A minibinder against a Leptospira HNH endonuclease domain protein

A helical tyrosine, offering both an aromatic face and a hydroxyl group, is the most distinctive residue of the site considered here on the target, an HNH endonuclease domain protein from Leptospira.

The target sequence is: MKSNSRKKRKKIYKFKAEDFYQILDRQDYRCILTGRELLPENTNSEHIVPLRKGGNHEFNNICHVVAPLSKLKRYYTEEEIVHLAADIIKWKGEDYGYKEIQINFKKKK

The binder, a helical miniprotein of 64 residues, starts as: MASVLEIIKSKKTARSLIRSIRWFLEMRKRGEFGGGDEEVREEIERLLEKKIKKFAEEVKEELQ

Backbone model:
Amino acid sequence: MKSNSRKKRKKIYKFKAEDFYQILDRQDYRCILTGRELLPENTNSEHIVPLRKGGNHEFNNICHVVAPLSKLKRYYTEEEIVHLAADIIKWKGEDYGYKEIQINFKKKK
Amino acid sequence: MASVLEIIKSKKTARSLIRSIRWFLEMRKRGEFGGGDEEVREEIERLLEKKIKKFAEEVKEELQ
């Protein structure tokens, strides 16, 4: 319970089963990072903006991902993960059969 | 011309309901409702009932 008024904004959000399913619906039952189908055995919930990066625990900041990426999503934003994935594919992709992949990153400035 | 089944399958509420049921059945099979299983199961059942009602309302509108 928080009774301290320092930086207090609103009550603690309680994540319910209905919210979990609404977020599944929001993502069309696919992982927010990979698009893989989400099943009970492969799904973890994480924050869209990680808590350590200033994200809040609230409905609009919760997403579902495949479990192998859960720990990564806990600490990094989607953009950071996408850049890391691009680096991995550029460096190792051919070794694992990803031939003729072109990754064209456009700087926004 | 789309069949009634095809129209129903294209509705967001139908997809949501079907996927929610699959998730619920798989969770039951795996025993993964967590601590307080009966309370969580009841909450999910209430959610499914709400989705069924919403889907039924949508079907009624399409049949008019």

Every structure and binding outcome described here comes from computation, not from experiment. Each mutant is made from the best design so far, called the parent, and is compared with it. Substitutions are always in the binder. The starting design cannot be placed on the target with confidence.

If Phe33→Tyr + Glu49→Leu is made, predicted binding stays about the same. The first substitution adds a hydroxyl to an aromatic ring in a loop, and the second removes a charge from helix 3. Neither parent nor mutant has a dependable placement, so there are no contacts to compare, and the parent stays.

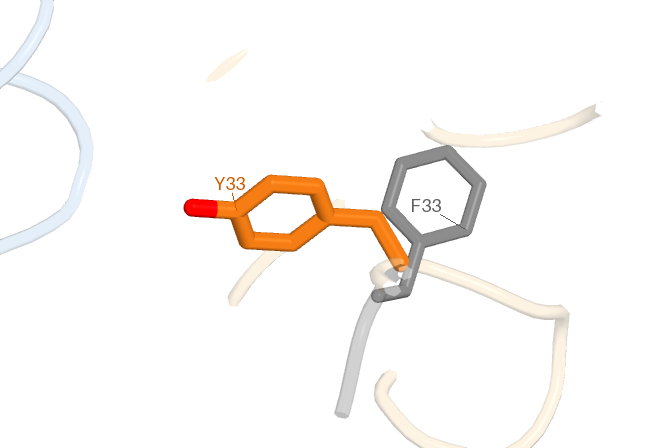
Phe33→Tyr, with no target residue near enough to draw; close-ups show the old side chain in gray, the new one in orange and target residues in blue. Throughout, dashed lines are the polar contacts of just the one model drawn; the text counts only contacts that most of the models share.

Under Val59→Ile, the computed affinity hardly moves. The side chain, late in helix 3, grows by one carbon but finds no lasting contact with the target. The substitution is not kept.

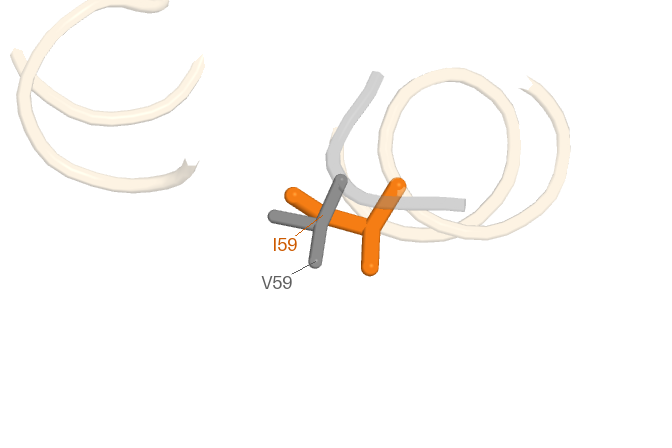
Val59→Ile, with no target residue within drawing range.

As a result of Val40→Ser, predicted affinity is gained. The binder now has a defined placement, in which this serine of helix 3 just grazes target Ala17. So light a contact does not explain the gain, although removing a branched side chain may let the neighboring surfaces settle together. This mutant becomes the parent.

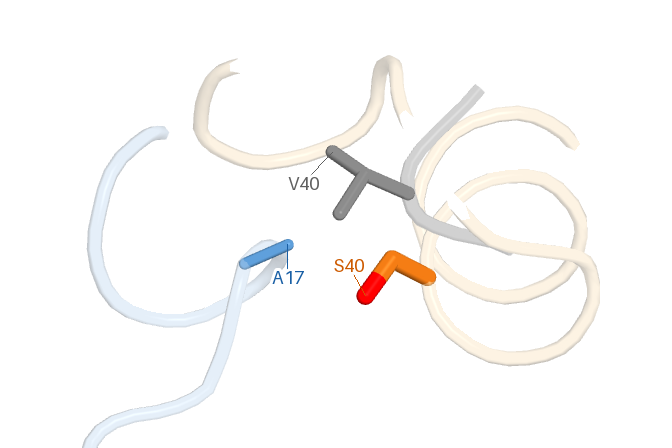
Val40→Ser beside target Ala17.

With Trp23→Ile applied, modelled binding is greatly reduced. In the parent, this tryptophan of helix 2 lies among target Phe20, Tyr21, Leu24, Tyr29, Leu38, Leu39, Pro40 and Thr43, and forms a hydrogen bond to the backbone of Leu38. An indole suits such a pocket, being broad and mostly nonpolar with a single NH donor. Isoleucine is hydrophobic but presumably too small to fill the space. The mutant has no reliable placement and is discarded.

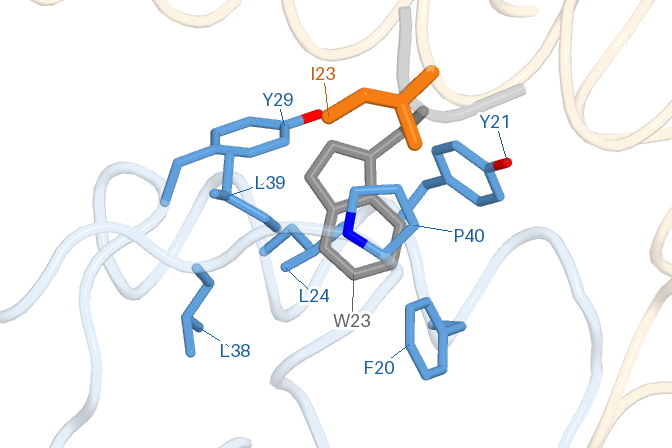
Trp23→Ile laid onto the parent's pose, among target Phe20, Tyr21, Leu24, Tyr29 and Leu38 to Pro40.

If Arg30→Asn goes ahead, the parent is expected to be roughly matched as a binder. The arginine reaches from helix 2 to rest against target Pro40 and Glu41, whereas the shorter asparagine makes no persistent contact. These peripheral contacts appear to be worth little, and the parent stays.

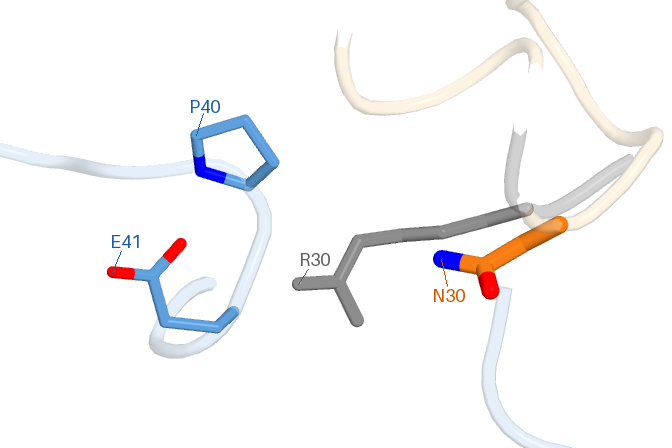
Arg30→Asn near target Pro40 and Glu41.

Following Trp23→Ile + Lys50→His, predicted binding is sharply reduced, and the mutant cannot be placed with any certainty. Binder Lys50, in helix 3, only brushes target Glu18 in the parent. Since Trp23→Ile does similar damage alone, loss of the indole is a sufficient explanation, and the histidine offers no rescue. Neither is kept.

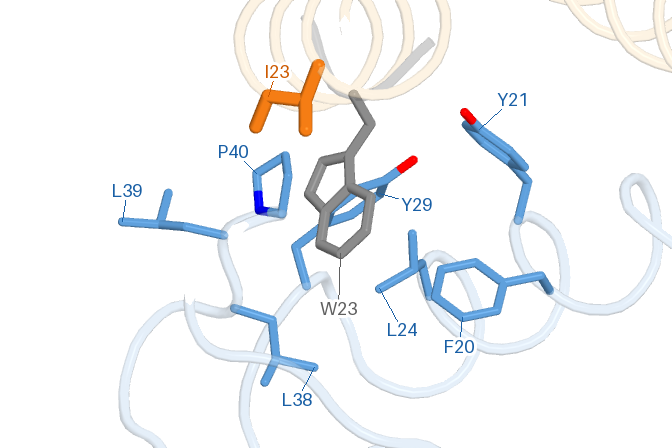
Trp23→Ile from this mutant, overlaid on the parent's pose near target Phe20, Tyr21, Tyr29 and Leu38.

If Phe33→Ile + Lys50→Glu is made, computed binding is essentially untouched. Isoleucine in the binder's loop lies against target Ala17 and Phe20, as phenylalanine does, which suggests that an aliphatic group can serve there. The new glutamate sits near the like charge of target Glu18, with no evident net cost to the pair. The parent is retained.

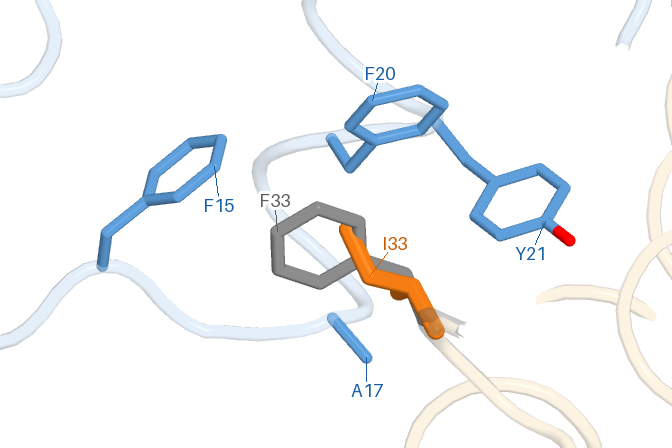
Phe33→Ile with target Phe15, Ala17, Phe20 and Tyr21.

Under Arg19→Ala, the predicted affinity holds about level. The arginine, in helix 2, forms a salt bridge with target Asp28, hydrogen-bonds to its backbone and leans on target Tyr29. Alanine keeps only the tyrosine contact. Surface ion pairs often repay little more than the cost of shedding water, which may be the case here. Arginine stays in the parent.

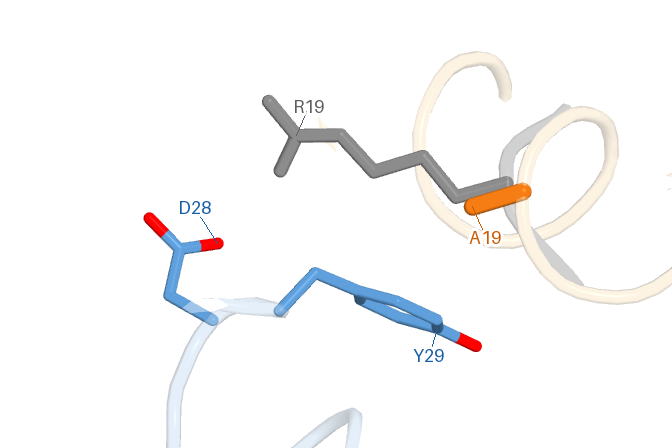
Arg19→Ala beside target Asp28 and Tyr29.

As a result of Ile44→Thr, modelled affinity is neither clearly gained nor lost. The isoleucine of helix 3 touches target Ala17 and Tyr21, and the smaller threonine keeps only Tyr21. Binder Glu43 meanwhile gains a hydrogen bond to the backbone of target Ala17, which may offset the loss. The parent is unchanged.

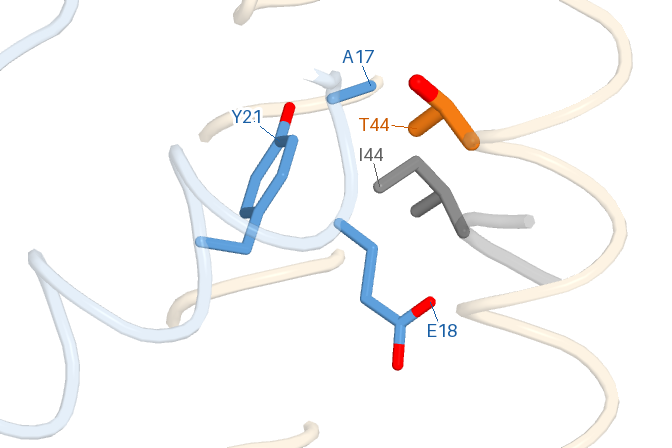
Ile44→Thr with target Ala17, Glu18 and Tyr21.

With Trp23→Ala + Phe33→Ile applied, binding is predicted to be much reduced, and no trustworthy placement remains. A methyl group can neither fill the tryptophan's pocket nor donate a hydrogen bond to target Leu38. Phe33→Ile is tolerated alongside Lys50→Glu, so the alanine is the likelier cause. Both are dropped.

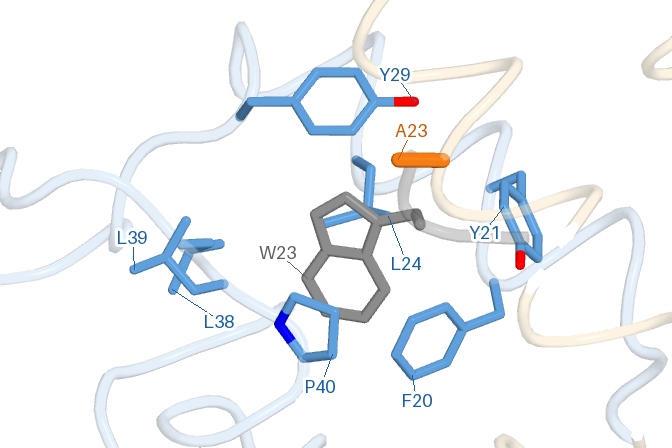
Trp23→Ala laid onto the parent's pose, among target Phe20, Tyr21, Leu24, Tyr29 and Leu38 to Pro40.

If Ser40→Ala goes ahead, the mutant is expected to bind about as well as the parent. Alanine skims target Ala17 just as serine does. The hydroxyl therefore seems dispensable, and the earlier gain over valine more plausibly reflects a small, unbranched side chain. Serine is carried on.

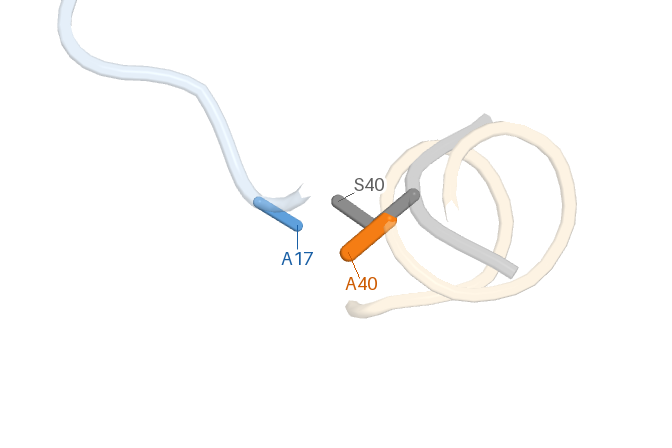
Ser40→Ala beside target Ala17.

Following Met27→Ala + Gly34→Pro, computed binding is enhanced. The loop glycine has no stable contact, whereas proline rests against target Ala17, Phe20 and Tyr21 and forms a hydrogen bond to Tyr21 through its own backbone. Neighboring binder Phe33 also reaches target Lys16. In helix 2, alanine gives up the methionine's contact with target Pro40, binder Trp23 loses its hydrogen bond to target Leu38, and binder Arg30 leaves target Glu41. Proline plausibly adds nonpolar surface while stiffening the loop, but neither substitution is tested alone, so the credit belongs to the pair. This mutant becomes the parent.

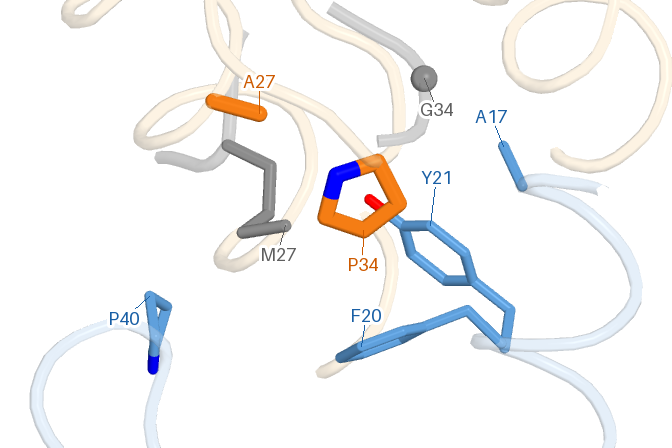
Met27→Ala + Gly34→Pro with target Ala17, Phe20, Tyr21 and Pro40.

If Lys51→Met is made, predicted binding is severely compromised. The lysine, in helix 3, forms a salt bridge with target Asp25, and the mutant has no assured placement. Methionine has a similar reach but no charge, so the ion pair is probably what matters, in contrast to the one removed by Arg19→Ala. Lysine stays.

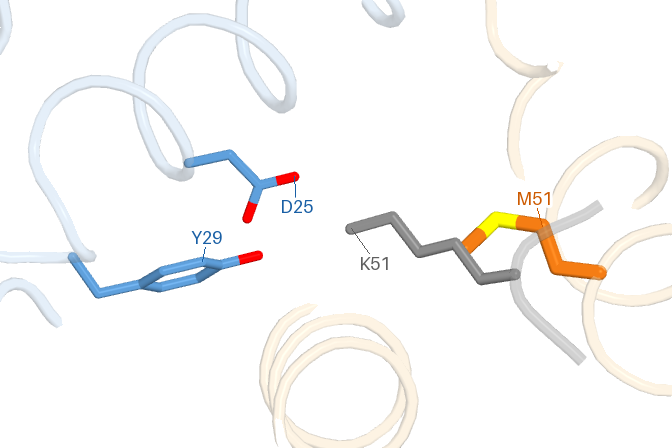
Lys51→Met near target Asp25 and Tyr29.

Under Arg19→Ile + Phe24→Tyr, the modelled affinity moves steeply downward and the placement becomes uncertain. Both positions lie in helix 2. In the parent, Arg19 engages target Asp28 and Tyr29, while the backbone of Phe24 hydrogen-bonds to target Tyr21. Alanine is tolerated at position 19 in the previous parent, so lost charge alone is an unlikely explanation. The branched isoleucine or the added hydroxyl may disturb the fit, but their effects cannot be separated. Neither is kept.

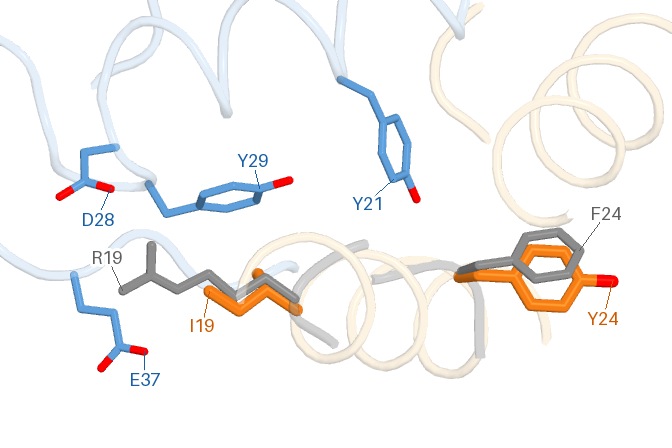
Arg19→Ile + Phe24→Tyr with target Tyr21, Asp28, Tyr29 and Glu37.

As a result of Ser16→Asn, some predicted affinity is lost. The serine of helix 2 hydrogen-bonds to target Asp25, whereas the longer asparagine bonds to target Asp28 and touches Tyr29. Binder Trp23 regains its hydrogen bond, but binder Ser20 parts from target Tyr21, and binder Phe33 from target Phe15 and Lys16. Binder Arg19 also approaches the like charge of target Arg30. The change of partner seems to shift the binder unfavorably, and serine is retained.

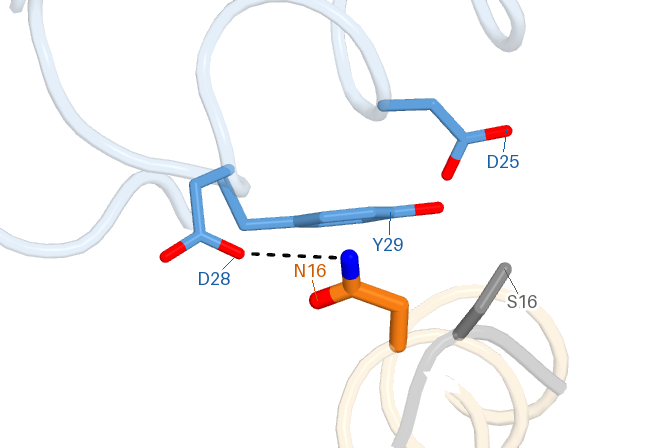
Ser16→Asn with target Asp25, Asp28 and Tyr29.

With Leu47→Tyr applied, binding is expected to be reduced. Either side chain extends from helix 3 to meet target Glu18 and Tyr21. With tyrosine, however, hydrogen bonds disappear between the backbone of binder Pro34 and target Tyr21, and between binder Glu43 and the backbone of target Glu18. The larger ring finds no new partner and may wedge the surfaces apart. Leucine stays.

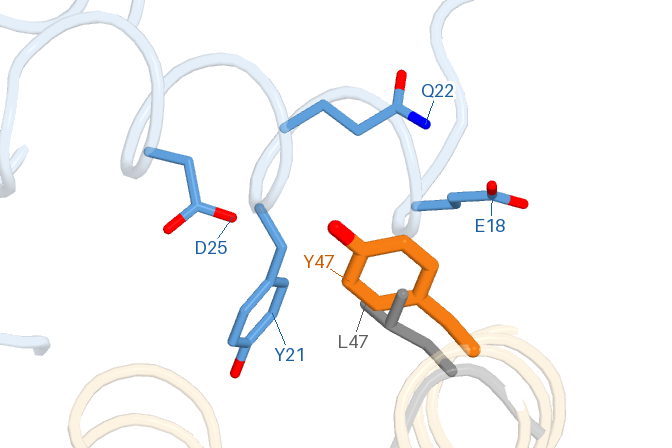
Leu47→Tyr with target Glu18, Tyr21, Gln22 and Asp25.

If Trp23→Leu + Glu43→Tyr goes ahead, the parent is predicted to remain by far the better binder. Its Glu43, in helix 3, lies against target Ala17 and Glu18, while the mutant cannot be reliably positioned. Leucine probably fills the tryptophan's pocket poorly, as isoleucine and alanine seem to, although a contribution from the tyrosine cannot be excluded.

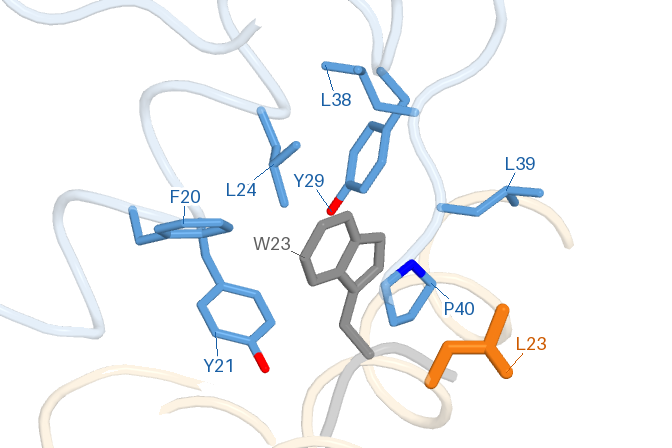
Trp23→Leu overlaid on the parent's pose, among target Phe20, Tyr21, Leu24, Tyr29 and Leu38 to Pro40.

Following Glu43→Ser, modelled binding is enhanced. The glutamate hydrogen-bonds to the backbone of target Glu18 but brings its own negative charge close to that residue's. Serine still touches Glu18 and hydrogen-bonds to it, presumably without the repulsion. Binder Trp23 recovers its bond to target Leu38, and binder Phe33 and Ile44 gain contacts with target Phe20 and Glu18, respectively, though binder Ser20 loses a hydrogen bond to target Tyr29. This mutant becomes the parent.

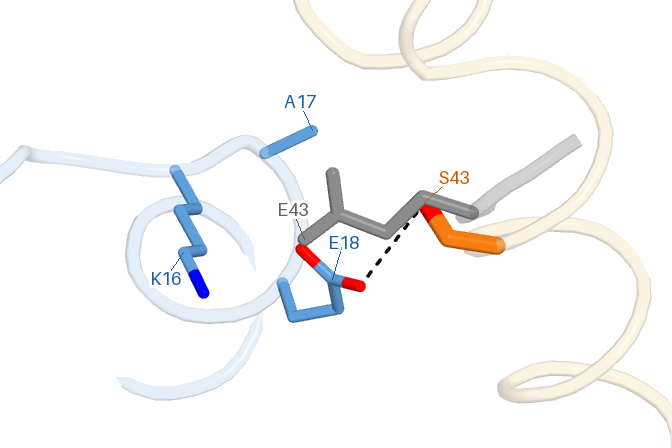
Glu43→Ser with target Lys16, Ala17 and Glu18.

If Leu47→Ile + Lys51→Glu is made, computed binding is badly compromised, leaving no dependable placement. In the parent, Leu47 touches target Glu18 and Lys51 pairs with target Asp25. Glutamate would turn that attraction into repulsion. Given the result of Lys51→Met, this is the likelier cause, though the isoleucine is not tested alone. Neither is kept.

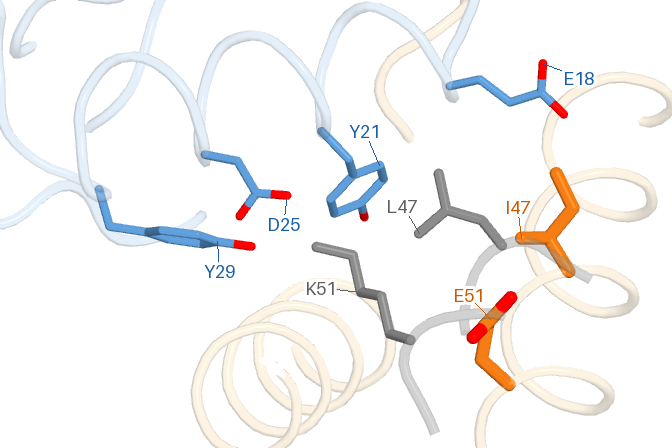
Leu47→Ile + Lys51→Glu with target Glu18, Tyr21, Asp25 and Tyr29.

The best design overall carries Met27→Ala + Gly34→Pro + Val40→Ser + Glu43→Ser. It is predicted to bind far better than the starting design, and its interface is modelled with confidence.

Its sequence is: MASVLEIIKSKKTARSLIRSIRWFLEARKRGEFPGGDEESRESIERLLEKKIKKFAEEVKEELQ

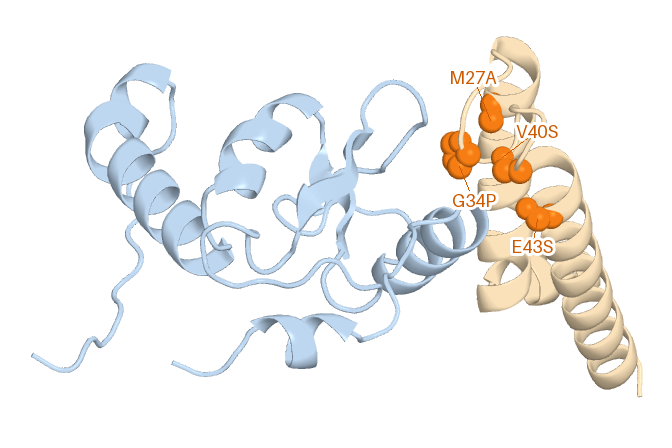
The final complex, with the target in pale blue, the binder in pale orange and side chains that differ from the start as orange spheres.

For this target, the predictions favor above all a tryptophan at binder position 23, filling the pocket between the target's Phe20, Tyr21 and Leu24 and its Leu38 to Pro40 loop, and a positively charged lysine at 51, paired with target Asp25. The same aspartate accepts a hydrogen bond from position 16, where serine is preferred to asparagine. In the binder's loop, a hydrophobic residue at 33 and a proline at 34, the latter tested only with alanine at 27, cover target Ala17 and Phe20. Along helix 3, the predictions favor a small residue at 40, a small neutral hydrogen-bonding one at 43 opposite target Glu18, and leucine at 47.

The binder's arginines at 19 and 30 and its isoleucine at 44 appear less demanding, each accepting a smaller replacement when changed alone. The choices that the predictions disfavor are an aliphatic side chain in place of the tryptophan, a lost or reversed charge at 51, valine at 40, glutamate at 43, a bulky ring at 47, and isoleucine at 19 combined with tyrosine at 24.